# A helical minibinder against ALG14

Target, the UDP-N-acetylglucosamine transferase subunit ALG14 from Calyptratae: MDNPVWCILGSGGHTAEMCIILQGIFQRTKDISKYKPMKFLVANTDTTSKDKVQLVMNELQQPVSEDDFIYIPRAREVGQSWFTTVFTFLYALVWSFWLVFKEKPRLILCNGPGTCVPFCLAGFLQKLARRSKTKLVYVESFCRVNDISMSGKILLPYLDVMIVQWEPLTKIEYLGCKKIKYFGNIL

Starting binder: MTEEKKEIGTELFDLGFRYIYSHMAGDDTAEEIFERYERLSKLVTPEEQEAVNAELRKELRNQ

A model of the two together, with the target as the first chain:
Amino acid sequence: MDNPVWCILGSGGHTAEMCIILQGIFQRTKDISKYKPMKFLVANTDTTSKDKVQLVMNELQQPVSEDDFIYIPRAREVGQSWFTTVFTFLYALVWSFWLVFKEKPRLILCNGPGTCVPFCLAGFLQKLARRSKTKLVYVESFCRVNDISMSGKILLPYLDVMIVQWEPLTKIEYLGCKKIKYFGNIL
Amino acid sequence: MTEEKKEIGTELFDLGFRYIYSHMAGDDTAEEIFERYERLSKLVTPEEQEAVNAELRKELRNQ
């Protein structure tokens, strides 16, 4: 079985933007076999994103089963103290390393928020160690007009590409990186 | 807007999604897609491109 494509789901608007990405790909591509198998990583505290993705994928005639969802620990909770955040981040990081080692995804596609950070770091480190050939793609929210997100800034050195929705963001000199691309506002 | 520019705008929109997809392991087409985007984007103004994108985004969300 081919290694999976991972879509990391944020909450609210980030999940909606991921659905637009899926719609844009599946409506415009005749050969969908390259996307399969596709897994959706969703925080275990997120109660709505699974249903939204299932609805959208059913409308695209690409139904997804319960087995296509992977529930993940959150790296940070709202209102969480600095010390608690360190522990939950480290736990999420260790868990992410194990999962990336186990599944060896072909692609980690993310749109924010910080839920994706441990997985992208794990993917990069395993790629650097030559244990996988995972591609790391980050699509910034259309809401990021004047600056890239904190998650984006943290991940930028490790990404294969970051796609932004506003052209001025391609001019940001951050770590000397030429990975930021702009294709118009597609979201 | 002319039909030709509408067709170019549609391809620019599609190239954005194809670029995202092209980063699968073993797929080396991403640079070709970006080069084509750069060539075609010069044939329309940013306003013309956004007009087409706005229509296509609306269609995606309504589908």

The site comprised a target helix running through Ile21, Gly24 and Arg28, a hydrophobic strand surface including Val137, Val161 and Ile163, and the C-terminal loop from Lys181 to Leu187. The binder's first helix lay across it, flanked by the second and third.

All structures and binding effects described here, however plausible, were computed rather than measured. Each variant was compared with the parent, meaning the best design up to that point. Residues are the binder's unless assigned to the target.

## The central face of helix 1

The first variant changed Phe17 to Met, replacing a ring that rested on target Ile21, Gly24 and Ile186. Predicted binding was about the same, and the parent was kept. Methionine preserved those contacts and also reached target Ile20, suggesting that a flexible hydrophobic chain could stand in for the ring.

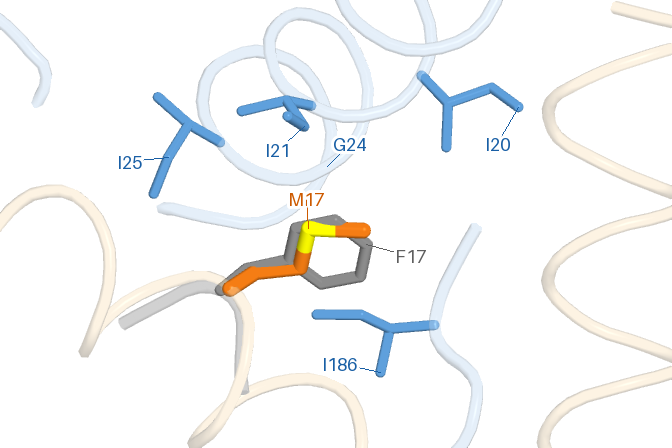
Phe17 to Met beside target Ile21, Gly24 and Ile186, with the old side chain gray, the new one orange and target residues blue. Only one of the repeated predictions is pictured each time, with dashes for its possible hydrogen bonds; a bond that most other predictions lack is treated as absent in the text.

Tyr19, which spanned target Val161, Ile163, Lys181 and Phe183, was swapped for His. The swap was predicted to be harmless but brought no gain, so Tyr stayed. The smaller, more polar ring retained only target Phe183; apparently the tyrosine's full reach was dispensable.

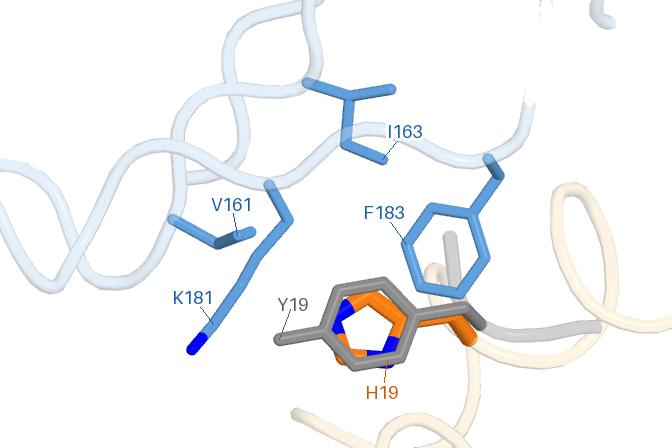
Tyr19 to His, with target Val161, Ile163, Lys181 and Phe183.

Tyr19 to Val placed a short, branched side chain over the same patch. This variant also matched the parent in silico and was set aside. Valine touched target Ile163 and Phe183, so the position did not seem to need a ring, and contact with Phe183 may have sufficed.

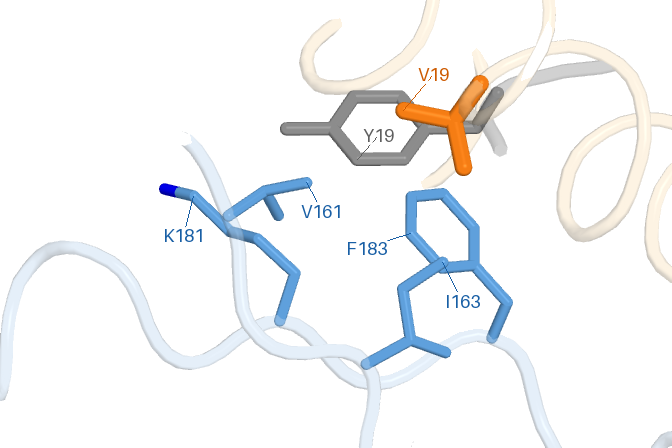
Tyr19 to Val, with target Val161, Ile163, Lys181 and Phe183.

Gly16 to Asn, Tyr19 to Phe and Ile20 to Phe were made together. Gly16 had grazed target Phe183 and Ile186, Tyr19 covered the patch just described, and Ile20 nestled among target Ile21, Leu109, Val139 and Ile163. By the model, the rejected variant was far less likely to bind, and no reliable placement emerged. Given the tolerance at position 19, crowding at 16 or 20 was the likelier cause, though neither swap was tested alone.

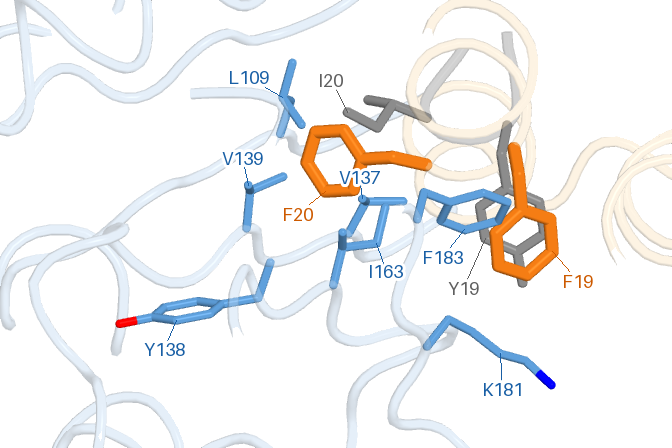
Ile20 to Phe and Tyr19 to Phe, laid onto the parent's pose near target Leu109, Val139, Ile163 and Phe183.

## Around target Gly24 and the C-terminal loop

Another variant combined Phe17 to Ser, Phe34 to Ile and Leu60 to Asn. Phe17 and Leu60, the latter in helix 3, had both covered the target helix around Gly24, while Phe34 in helix 2 met target Lys181 and Phe183. Predicted binding was much weaker, and the swaps were dropped. Ile34 kept its partners, but Ser17 only brushed the surface, and Asn60 moved to target Gln27 and Arg28, forming a backbone hydrogen bond with the former. Lost hydrophobic cover on the target helix was a plausible explanation.

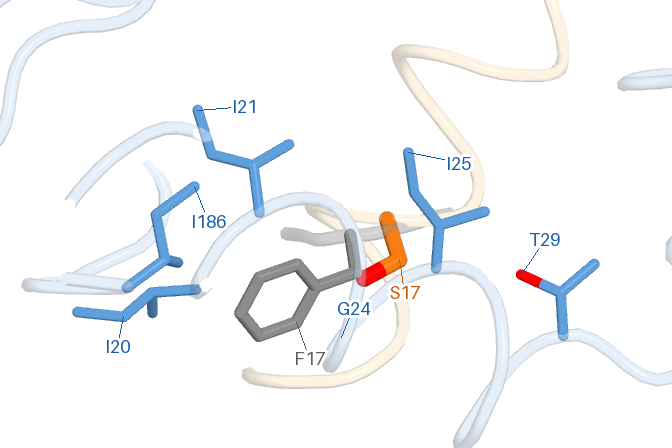
Phe17 to Ser, with target Ile21, Gly24, Ile25 and Ile186.

Tyr37 to Gly removed a helix 2 side chain that lay against target Tyr182 and Phe183 and hydrogen-bonded to the backbone of target Gly184. The variant underperformed in silico and was discarded. Glycine made no lasting contact, and Arg61 lost its hydrogen bond to the backbone of target Leu187. The tyrosine probably helped secure this loop, although glycine may also have loosened the binder's helix.

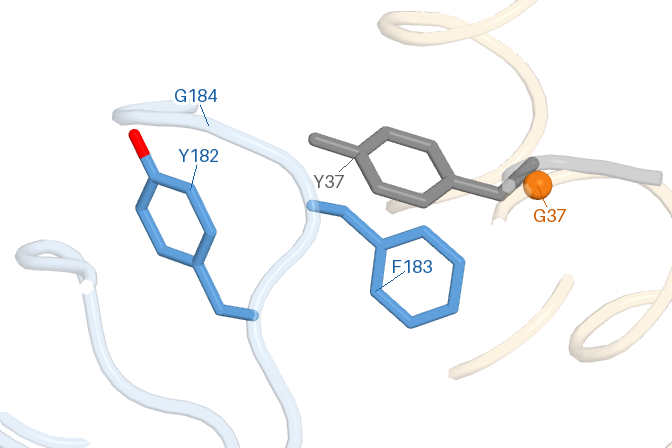
Tyr37 to Gly, with target Tyr182, Phe183 and Gly184.

Gly16 to Ala added a methyl group where helix 1 had only skimmed target Phe183 and Ile186. Predicted binding was stronger, and this variant became the parent. Alanine settled against both residues, while Arg18 gained contacts with target Arg28 and Thr29. The methyl probably filled a small hydrophobic gap, and alanine also favors a helix more than glycine does.

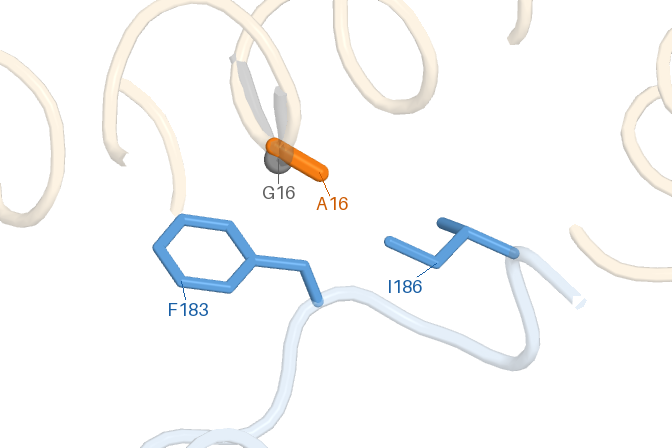
Gly16 to Ala, with target Phe183 and Ile186.

## Helix 3 and the neighboring aromatic residues

Phe13 to His, Arg57 to Lys and Glu59 to Ala were applied to the Ala16 parent. Phe13 had leaned on target Arg28 and Ile186, and Glu59 just reached that arginine. Arg57 ran along target Asn185 to Leu187, hydrogen-bonding to the Asn185 backbone. The combination was predicted to be harmful and was not retained. His13 made only glancing contact, Lys57 lost the hydrogen bond, and Ala59 had no steady partner. A looser hold on the target's C-terminus could have been responsible, but no swap was isolated.

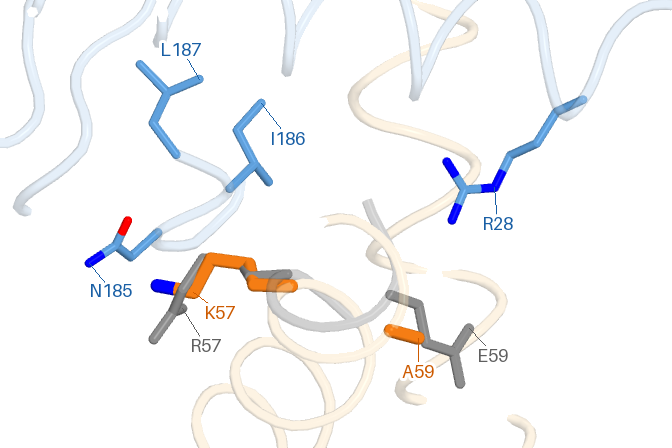
Arg57 to Lys and Glu59 to Ala, with target Arg28, Asn185, Ile186 and Leu187.

Glu50 to Arg, Glu59 to Phe and Leu60 to Val all fell in helix 3. The glutamates had lightly touched target Asn185 and Arg28, respectively, whereas Leu60 sat against target Gln23, Gly24 and Gln27. The variant fell far below the parent in silico and was abandoned. Neither Arg50 nor Phe59 engaged the target consistently, and Val60 kept only target Gln23. Valine's shorter reach and poorer fit to a helix may have contributed.

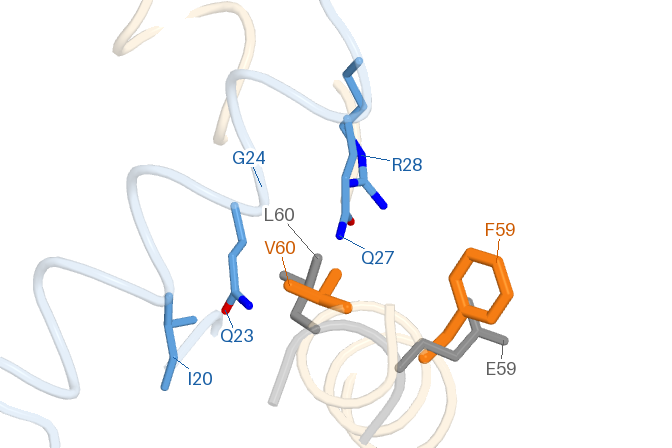
Leu60 to Val and Glu59 to Phe, with target Gln23, Gly24, Gln27 and Arg28.

Glu59 to Ser removed the negative charge at the fringe of target Arg28. Predicted binding was essentially unchanged, and the parent stood. Serine had no persistent contact, implying that the glutamate added little and that its loss alone was unlikely to explain the two preceding results.

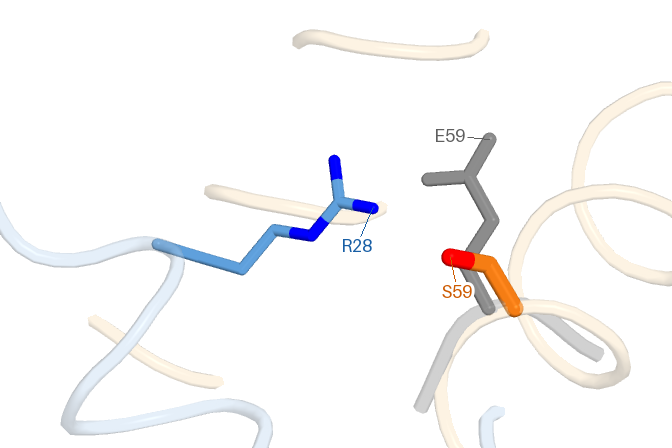
Glu59 to Ser, with target Arg28.

Phe17 to Trp and Ile20 to Trp were joined by Tyr37 to Val. In this parent, Phe17 contacted target Ile21, Gly24, Ile25, Arg28 and Ile186; Ile20 met target Ile25, Leu109 and Ile163; and Tyr37 held the C-terminal loop. The model judged binding far less likely and could not place the variant with confidence, so it was rejected. The tryptophans may have overfilled the center while valine gave up the tyrosine's hydrogen bond, but their effects could not be separated.

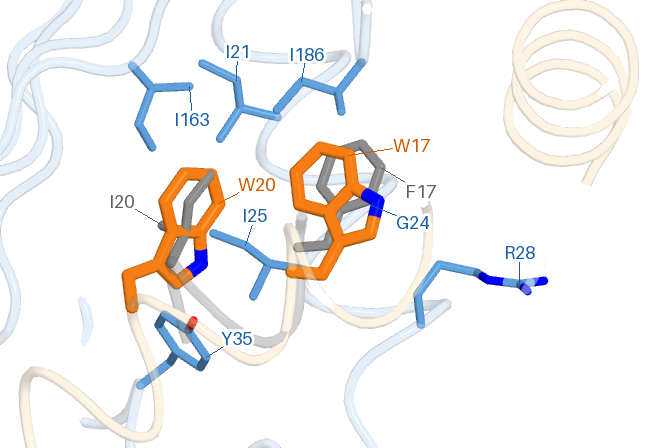
Phe17 to Trp and Ile20 to Trp, with target Ile21, Gly24, Ile25, Ile163 and Ile186.

Glu50 to Tyr replaced a side chain in marginal contact with target Asn185. The swap was predicted to be neutral and was not adopted. The ring found no stable partner, consistent with a position outside the working interface.

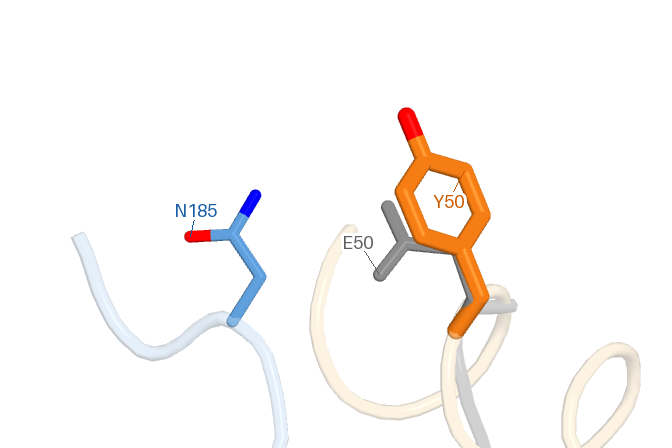
Glu50 to Tyr, with target Asn185.

## The two ends of helix 1's contact face

His23, which lay on target Val137 and Val161, was changed to Leu. The variant performed like the parent in silico, and His remained. Leucine touched only target Val137, so greater hydrophobicity alone appeared to offer nothing here.

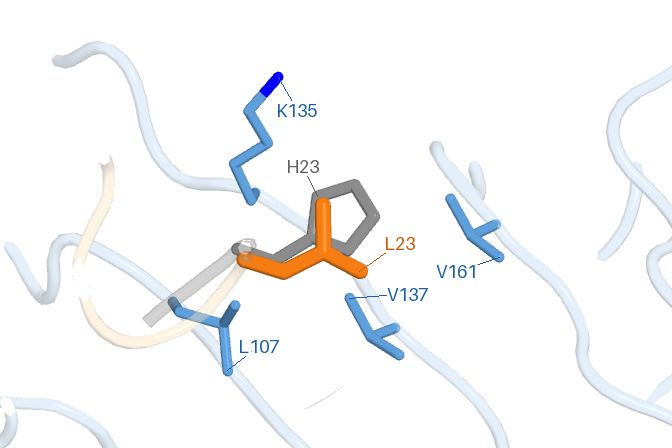
His23 to Leu, with target Leu107, Lys135, Val137 and Val161.

Phe13 to Gly, Phe17 to Val and Leu60 to Glu altered residues lining the target helix between Gln23 and Arg28; both phenylalanines also touched target Ile186. Predicted binding weakened sharply, and none of the swaps was kept. Gly13 scarcely reached target Arg28, Val17 lost target Ile21 and Ile186, and Glu60 retained only target Gln27. Even Ala16 lost target Ile186, suggesting that the hydrophobic cluster around it had come apart.

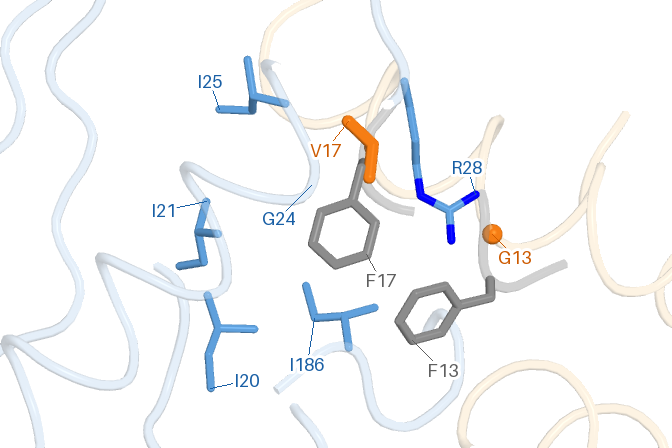
Phe17 to Val and Phe13 to Gly, with target Ile21, Gly24, Arg28 and Ile186.

Arg18 to Asn, His23 to Tyr and Lys58 to Val were introduced together. Arg18 had touched target Thr29 and hydrogen-bonded to the backbone of target Arg28, His23 lay on target Val137 and Val161, and Lys58 had no regular partner. This variant outperformed the parent in silico and replaced it. Tyr23 kept both valines and extended to target Leu107 and Lys135, Asn18 hydrogen-bonded to target Thr29, and Val58 made no steady contact. The larger ring may have covered surface that His and Leu left open, but the gain could be credited only to the set.

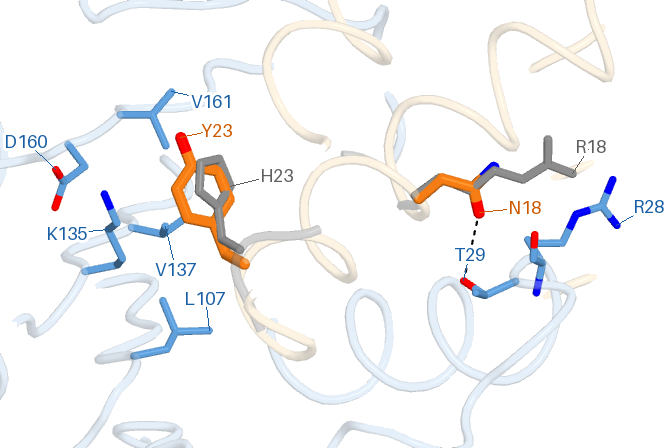
His23 to Tyr and Arg18 to Asn, with target Arg28, Thr29, Leu107, Lys135, Val137 and Val161.

## The resulting interface

The best design carried Gly16 to Ala, Arg18 to Asn, His23 to Tyr and Lys58 to Val. Its predicted binding was much stronger than that of the starting binder, and its interface was modelled with confidence.

Final sequence: MTEEKKEIGTELFDLAFNYIYSYMAGDDTAEEIFERYERLSKLVTPEEQEAVNAELRVELRNQ

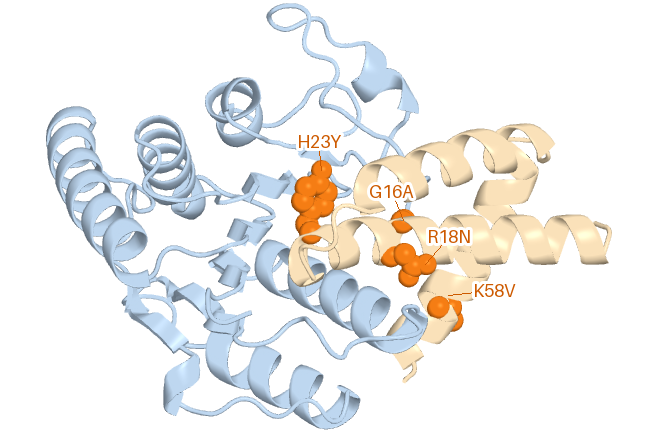
The whole final complex, with the target pale blue, the binder pale orange and side chains differing from the start as orange spheres.

The predictions favored a closely fitted hydrophobic face on helix 1: Ala16 against target Phe183 and Ile186, Phe or Met at 17 over the target helix, and Ile20 toward the strands. Phe13 and Leu60 flanked this core, while Tyr37 and Arg57 hydrogen-bonded to the backbone of the target's C-terminal loop. Tyr23 and Asn18 were favored as part of a combination. The Asp14 salt bridge to target Arg28 and the contacts of Tyr21, Met24 and Arg61 were present but never probed by swaps. Position 19 tolerated smaller side chains, and 50 and 59 seemed to matter little.

The predictions argued against removing the Tyr37 side chain. Less directly, since these swaps came in groups, they disfavored large rings at 20, Asn at 16, Trp at 17, Lys at 57, and smaller or more polar residues at 13, 17 and 60.